User: The target is uncharacterized protein F13C5.5 from Caenorhabditis elegans.

Target sequence: EICPMDKHAICNTGHLSCTCSVSQEDEAPVPEISCNALIARDLETGNFPVVSVEFDLNNSAEALEEFPEDAFRDKISSSLRVDEEDVIVLRTSCVGTDDTLTIQFVILKKDTNSSALPFAIEDLIDAESIATRMKAMGHLSQIANLDVDTIEYTEELVDLEFEPSNLE

Starting nanobody, numbered sequentially like the target: QVQLQESGGGLVQPGGSLRLSCAASGFTFSDYWMSWVRQAPGKGLEVVSDISSGGGKTDYADSVKGRFTISRDNAKNTLYLQMNSLKPEDTAVYYCAKYGRTELRYFDSRGPGTQVTVSS

The predicted pose of the binder on its target:
Amino acid sequence: EICPMDKHAICNTGHLSCTCSVSQEDEAPVPEISCNALIARDLETGNFPVVSVEFDLNNSAEALEEFPEDAFRDKISSSLRVDEEDVIVLRTSCVGTDDTLTIQFVILKKDTNSSALPFAIEDLIDAESIATRMKAMGHLSQIANLDVDTIEYTEELVDLEFEPSNLE
Amino acid sequence: QVQLQESGGGLVQPGGSLRLSCAASGFTFSDYWMSWVRQAPGKGLEVVSDISSGGGKTDYADSVKGRFTISRDNAKNTLYLQMNSLKPEDTAVYYCAKYGRTELRYFDSRGPGTQVTVSS
């Protein structure tokens, strides 16, 4: 249960989002974390591989009103010894009925001329290398007080920013 | 061509202090995390301290916390290590190292090192 409301709404699950619905009770059990409240970033990007981090929200200790993106970027950048400003969170989404929050990001190489979308693949640090290094480090089991379930890279194609159909 | 050159090592008595410097050239110094790494006689390399590209984040090996301070001056392309309360166990060759971006968390360059000897 990750909906941000007292009524146990079930987050609506689309492709990379979750489904919320409202409980029938007058007073719902205390919600722990709402996936819908954690969706903070939905940037359309070009066609390039990304790193995906999935968080298991069933074991989270604290309710959050929003995804702590700054803490996420801080942990990623300091763990990998890159600059926080080069860690670009592209999308947050929910999968299933409140089980998993997914964060997708890339890391820019230094000495590139562009930090704006769409990114060229050659301006990005290789996503497979990032995911491999993160998994090898062994102490990224929790980021921003959220339990990490999986770290993968994907050849997921992300459309360019500001397509009308992607705005809802 | 990346160049890193350490200086400031020497012989010092226990409890003493030294300040190491590392002059950097051949790359944009302010874009990279930097590190001091040491190798004691007969031992492997130990990361002593890391500092973020802007200097705002630092990390230290447990063995030196509270005694060593890493810093950088991006205007002078120089990395520093202030070492206080030195112990014989700190005797080592100290290297200035640059983190790479091809293999994350790996050093892609280091200098020739400077010897620090802590002895009575």

All structures and binding changes here are computed predictions, unconfirmed by measurement.

In the first trial, what comes of the binder substitutions R to Y at position 101 and R to E at 105?

Advisor: Binder R101 pairs with target D86 and hydrogen-bonds to the L108 backbone, but sits near positive K110. Binder R105 bonds to the target's S79 backbone and lies against L80, R81 and R133. With both replaced, predicted affinity is higher, and this design becomes the template for further substitutions.

Y101 rests against target V82, K109, K110 and I125, hydrogen-bonding to D86 and the D83 backbone. E105 touches target L80 and M137. Tyrosine plausibly suits this partly greasy, partly charged patch without repelling its lysines, though this trial cannot separate the two substitutions.

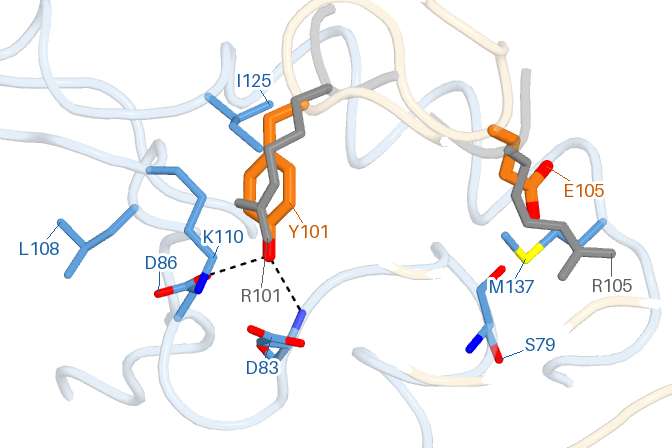
R to Y at 101 and R to E at 105, with old side chains gray, new ones orange, and target residues including D86, K110 and M137 blue. In every panel, a dashed line is a polar contact in that particular model; only those that persist from model to model count as bonds in the text.

User: What about T to P at position 102, E to D at 103 and E to R at 105?

Advisor: T102 and E103 have no lasting contacts, while E105 touches target L80 and M137. Computed binding is about the same, so the template stays. The binder shifts, setting P102 against target L80, V82 and I125, D103 against target F162, and R105 near target R133. Y101 loses its contacts with target V82 and D83, which may offset the gains.

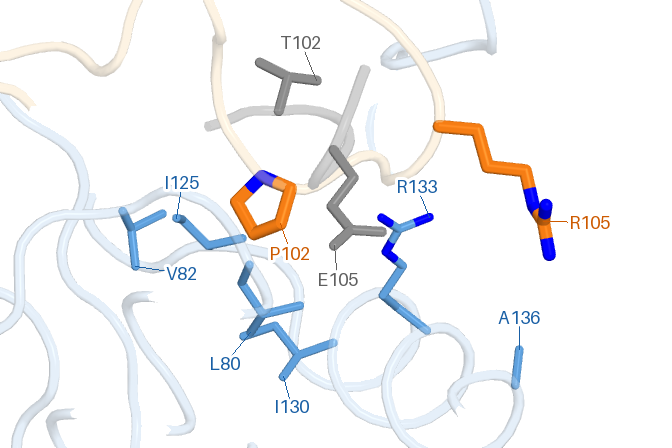
E to R at 105 and T to P at 102 near target L80, V82 and R133, with the old binder overlaid on the new pose.

User: And T to D at position 102, E to K at 103 and E to R at 105?

Advisor: Again, only E105 starts with steady contacts, on target L80 and M137. Predicted affinity hardly moves, and the template is kept. D102 meets target K109, K103 grazes target R133, and R105 bonds to the target backbone at S79 and L80. Binder Y32 leaves target K110, so gains and losses may cancel.

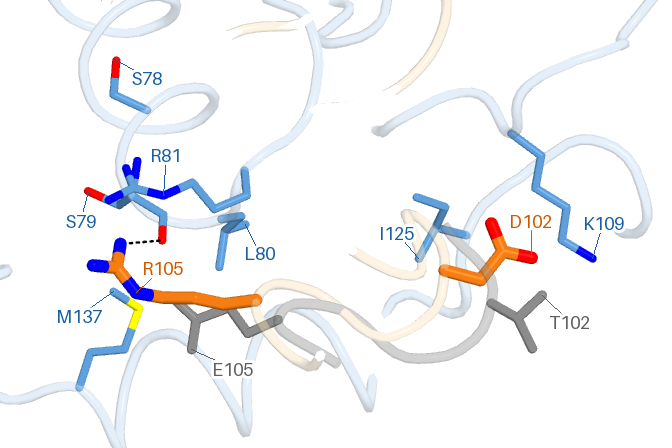
E to R at 105 and T to D at 102, with target S79, L80 and K109.

User: How do K to N at position 57 and Y to E at 106 fare?

Advisor: K57 forms a salt bridge with target D74 and touches S78, while binder Y106 has no steady partner. Computed binding stays level, leaving the template in place. N57 hydrogen-bonds to target D74, and E106 pairs with target R133. One salt bridge is traded for another, perhaps evenly.

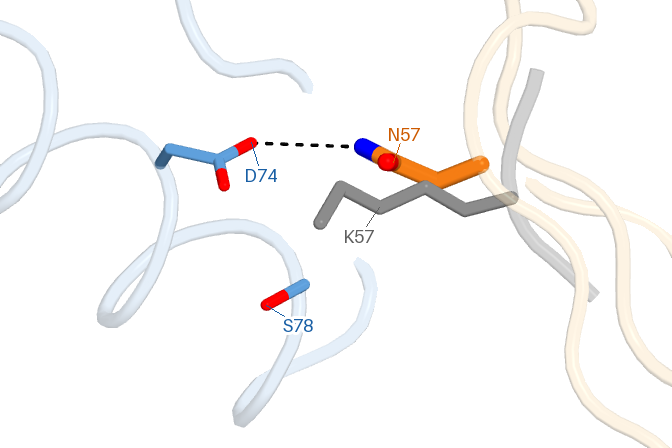
K to N at 57 beside target D74 and S78.

User: What about K to R at position 57 with E to R at 105?

Advisor: K57 contacts target D74 and S78, and E105 contacts target L80 and M137. Computed binding goes up slightly, making this the template. R57 keeps the lysine's contacts. R105 bonds to the target's S79 backbone and lies against R81 and M137. That bond may outweigh repulsion from target R81, although restoring R105 gives no net gain in the earlier combinations.

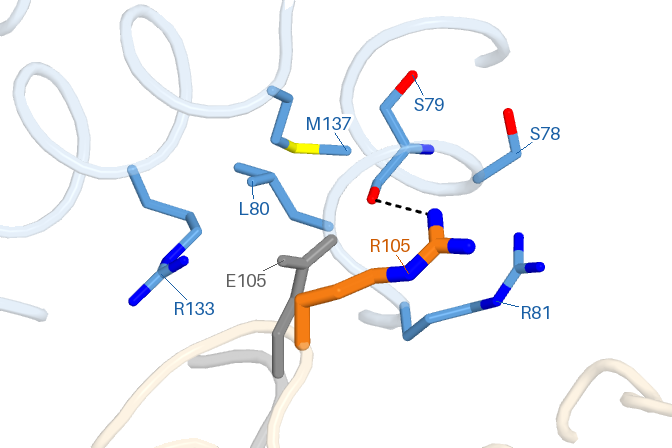
E to R at 105 among target S79, R81 and M137.

User: What follows from R to L at position 57, Y to E at 99, L to I at 104 and R to Q at 105?

Advisor: R57 pairs with target D74, Y99 and R105 lie against target R81, and L104 nestles among target L80, I125 and I130. Predicted affinity is far lower, so the template stands. The binder cannot be placed reliably, leaving new contacts unknown. Disturbing a salt bridge and several packing contacts together may be too much, but no single substitution can be blamed.

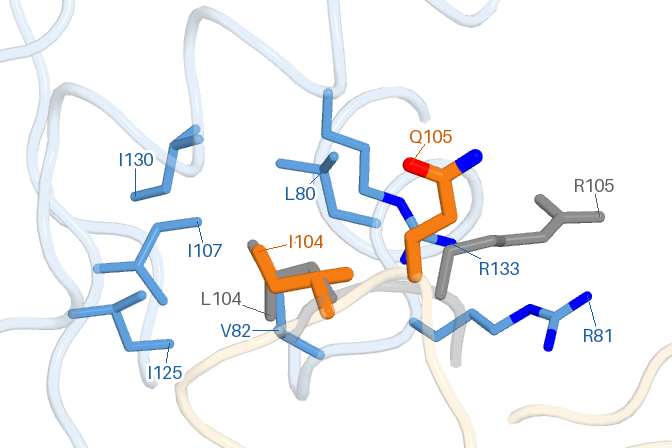
L to I at 104 and R to Q at 105, with target L80, R81 and I130.

User: And R to K at position 57 with Y to W at 101?

Advisor: R57 contacts target D74 and S78. Y101 bonds to target D83 and D86 while touching V82, K110 and I125. Computed binding goes down slightly, and the template is unchanged. K57 keeps the salt bridge. W101 touches target K109, K110 and I125 but makes neither hydrogen bond, suggesting that tyrosine's hydroxyl is worth more than a larger ring.

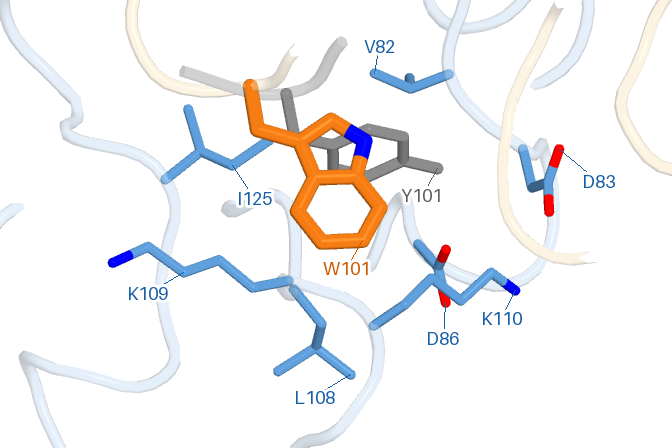
Y to W at 101 amid target D83, D86, K110 and I125.

User: What about D to K at position 31, S to K at 53 and Y to M at 101?

Advisor: D31 pairs with target K110, though near acidic D83 and D111. Binder S53 and Y101 both bond to target D83, and Y101 also to target D86. Computed binding drops sharply, and the template is retained. No dependable pose emerges. Losing those bonds and the aromatic ring, while putting a positive charge near target K110, could be responsible.

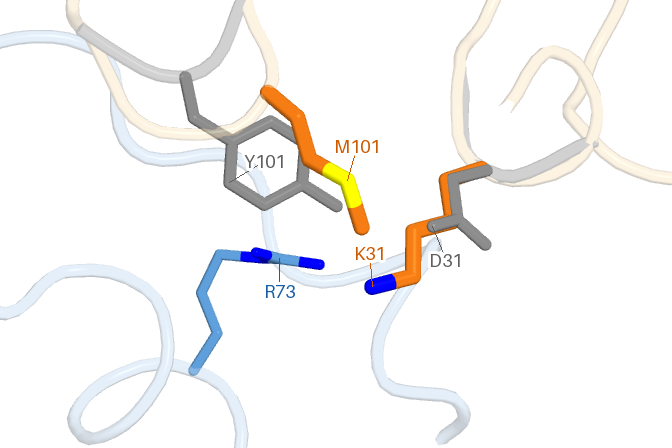
Y to M at 101 and D to K at 31, with target R73 and the old binder overlaid on the new pose.

User: How about G to R at position 54, R to K at 57, T to Q at 102, E to S at 103 and Y to Q at 106?

Advisor: G54, T102 and E103 lack steady partners. R57 pairs with target D74, and in this template Y106 bonds to target R133. Predicted affinity is slightly higher, and all five substitutions enter the template.

R54 gains a salt bridge with target E85, and K57 keeps the one with target D74. Q102 and S103 stay free, while Q106 only brushes target R133. The added charge pair is a possible reason, but it is not tested alone.

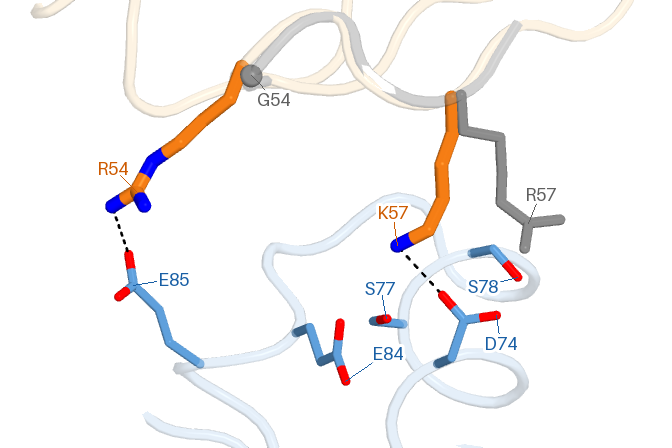
R to K at 57 and G to R at 54, with target D74 and E85.

User: What does R to E at position 105 do by itself?

Advisor: R105 bonds to the target backbone at S79 and L80 and lies against L80 and R81. Predicted affinity is lower, so the template keeps arginine. E105 loses those contacts and merely grazes target R133, while binder V47 picks up target M5, A9 and C11.

Arginine's bonding and packing apparently matter more than the nearby like charge. This also suggests that the first trial's gain comes from Y101, although the surrounding sequence differs.

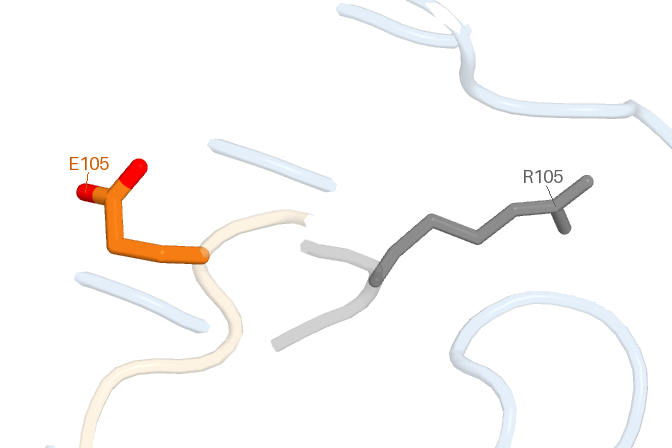
R to E at 105, with the old binder overlaid on the new pose and no target residue close enough to draw.

User: And D to T at position 59, Q to D at 102 and Q to A at 106?

Advisor: D59 forms a salt bridge with target R81, Q102 is free, and Q106 brushes target R133. Computed binding is essentially unchanged, as is the template. T59 scarcely reaches target R81, and A106 still brushes target R133. D102 meets target K109, and L104 gains target S129 and R133, possibly making up for the lost bridge.

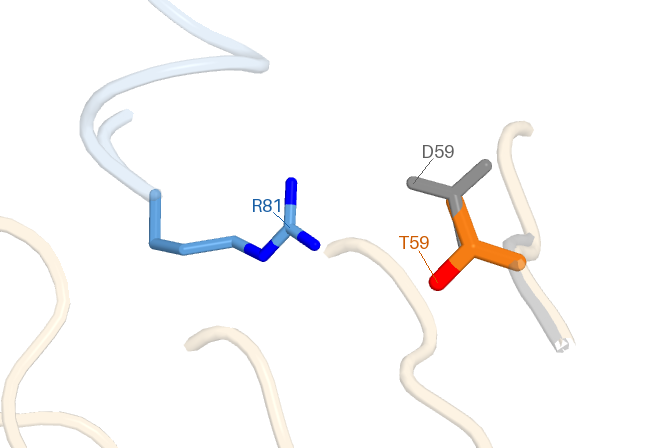
D to T at 59 beside target R81.

User: What about R to S at position 54, D to T at 59 and Q to D at 102?

Advisor: R54 and D59 pair with target E85 and R81 respectively, while Q102 has no partner. Predicted affinity is similar, so the template holds. Both bridges vanish, D102 touches target K109, and L104 again packs more widely. Neither bridge seems essential in this combination, which cautions against crediting R54 for the earlier gain.

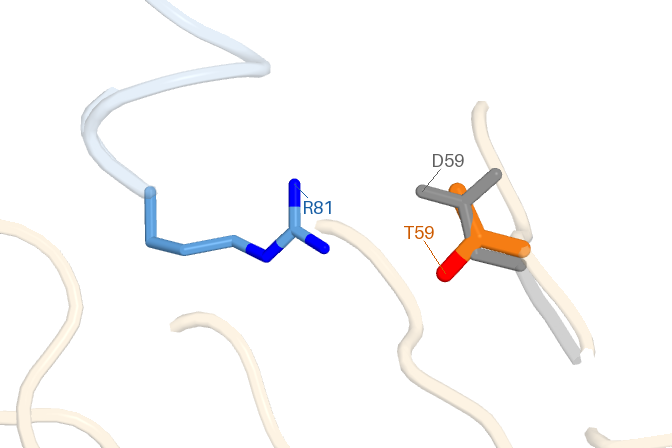
D to T at 59, shown with target R81.

User: And D to T at position 59, Q to D at 102 and S to T at 103?

Advisor: Of these, only D59 has a steady partner, target R81. There is little change in computed binding, and the template remains. T59 and D102 make only glancing contacts, and T103 makes none. K57 adds a bond to target S77, and L104 adds target S129 and R133, which may compensate.

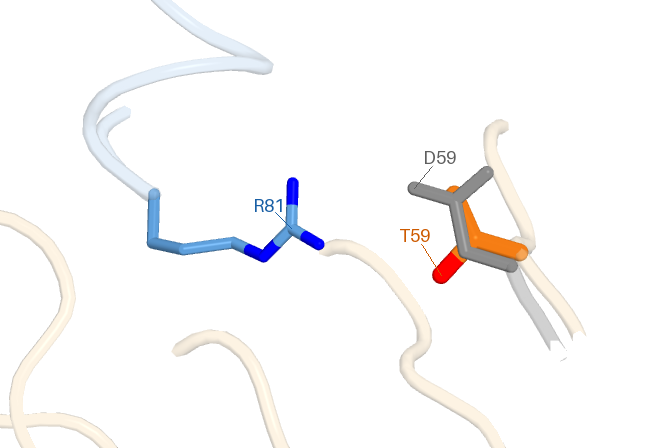
Target R81 next to D to T at 59.

User: What comes of K to Q at position 57, D to T at 59 and Q to D at 102?

Advisor: K57 and D59 pair with target D74 and R81, and Q102 is free. Predicted affinity stays about level, so the template is kept. Q57 and T59 only skim those partners, while D102 meets target K109 and L104 gains the same extra packing. The contacts do not fully explain why losing both bridges costs so little.

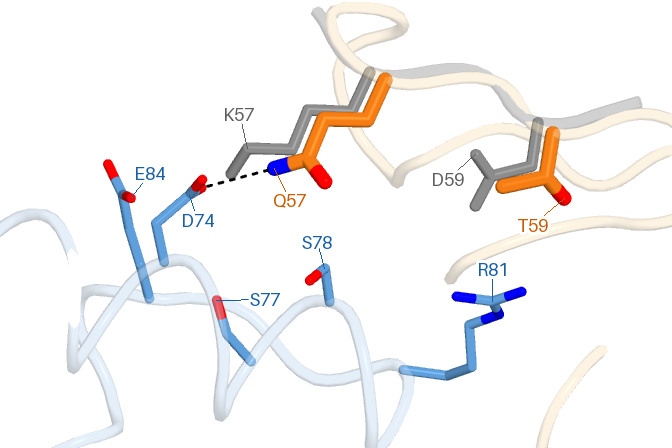
K to Q at 57 and D to T at 59, with target D74, S78 and R81.

User: Which design is best overall?

Advisor: The template from the ninth trial, whose predicted affinity is far higher than the starting nanobody's. It differs from the start by carrying R54, Y101, Q102, S103 and Q106.

Its sequence: QVQLQESGGGLVQPGGSLRLSCAASGFTFSDYWMSWVRQAPGKGLEVVSDISSRGGKTDYADSVKGRFTISRDNAKNTLYLQMNSLKPEDTAVYYCAKYGYQSLRQFDSRGPGTQVTVSS

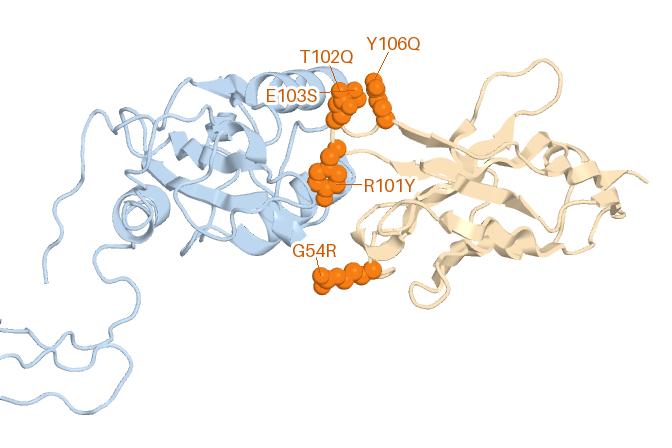
The final complex, with the target pale blue, the binder pale orange and side chains that differ from the start as orange spheres.

User: What does this target want from a binder?

Advisor: The predictions favor tyrosine at binder position 101, combining packing on target V82, K110 and I125 with hydrogen bonds to D83 and D86. At binder position 105 they favor arginine, reaching the target's S79 backbone. Every template also keeps hydrophobic L104 among target L80, I125 and I130, aromatic W33 and Y99 plus acidic D50 around target R81, D31 by target K110, and S53 bonded to target D83, though none is tested alone.

Binder positions 102, 103 and 106 tolerate varied side chains, and the salt bridges from 54, 57 and 59 appear replaceable in the combinations tried. The predictions argue against choosing glutamate at 105 merely to match nearby positive charge, giving up the hydrogen bonds of Y101, or replacing several central contacts at once.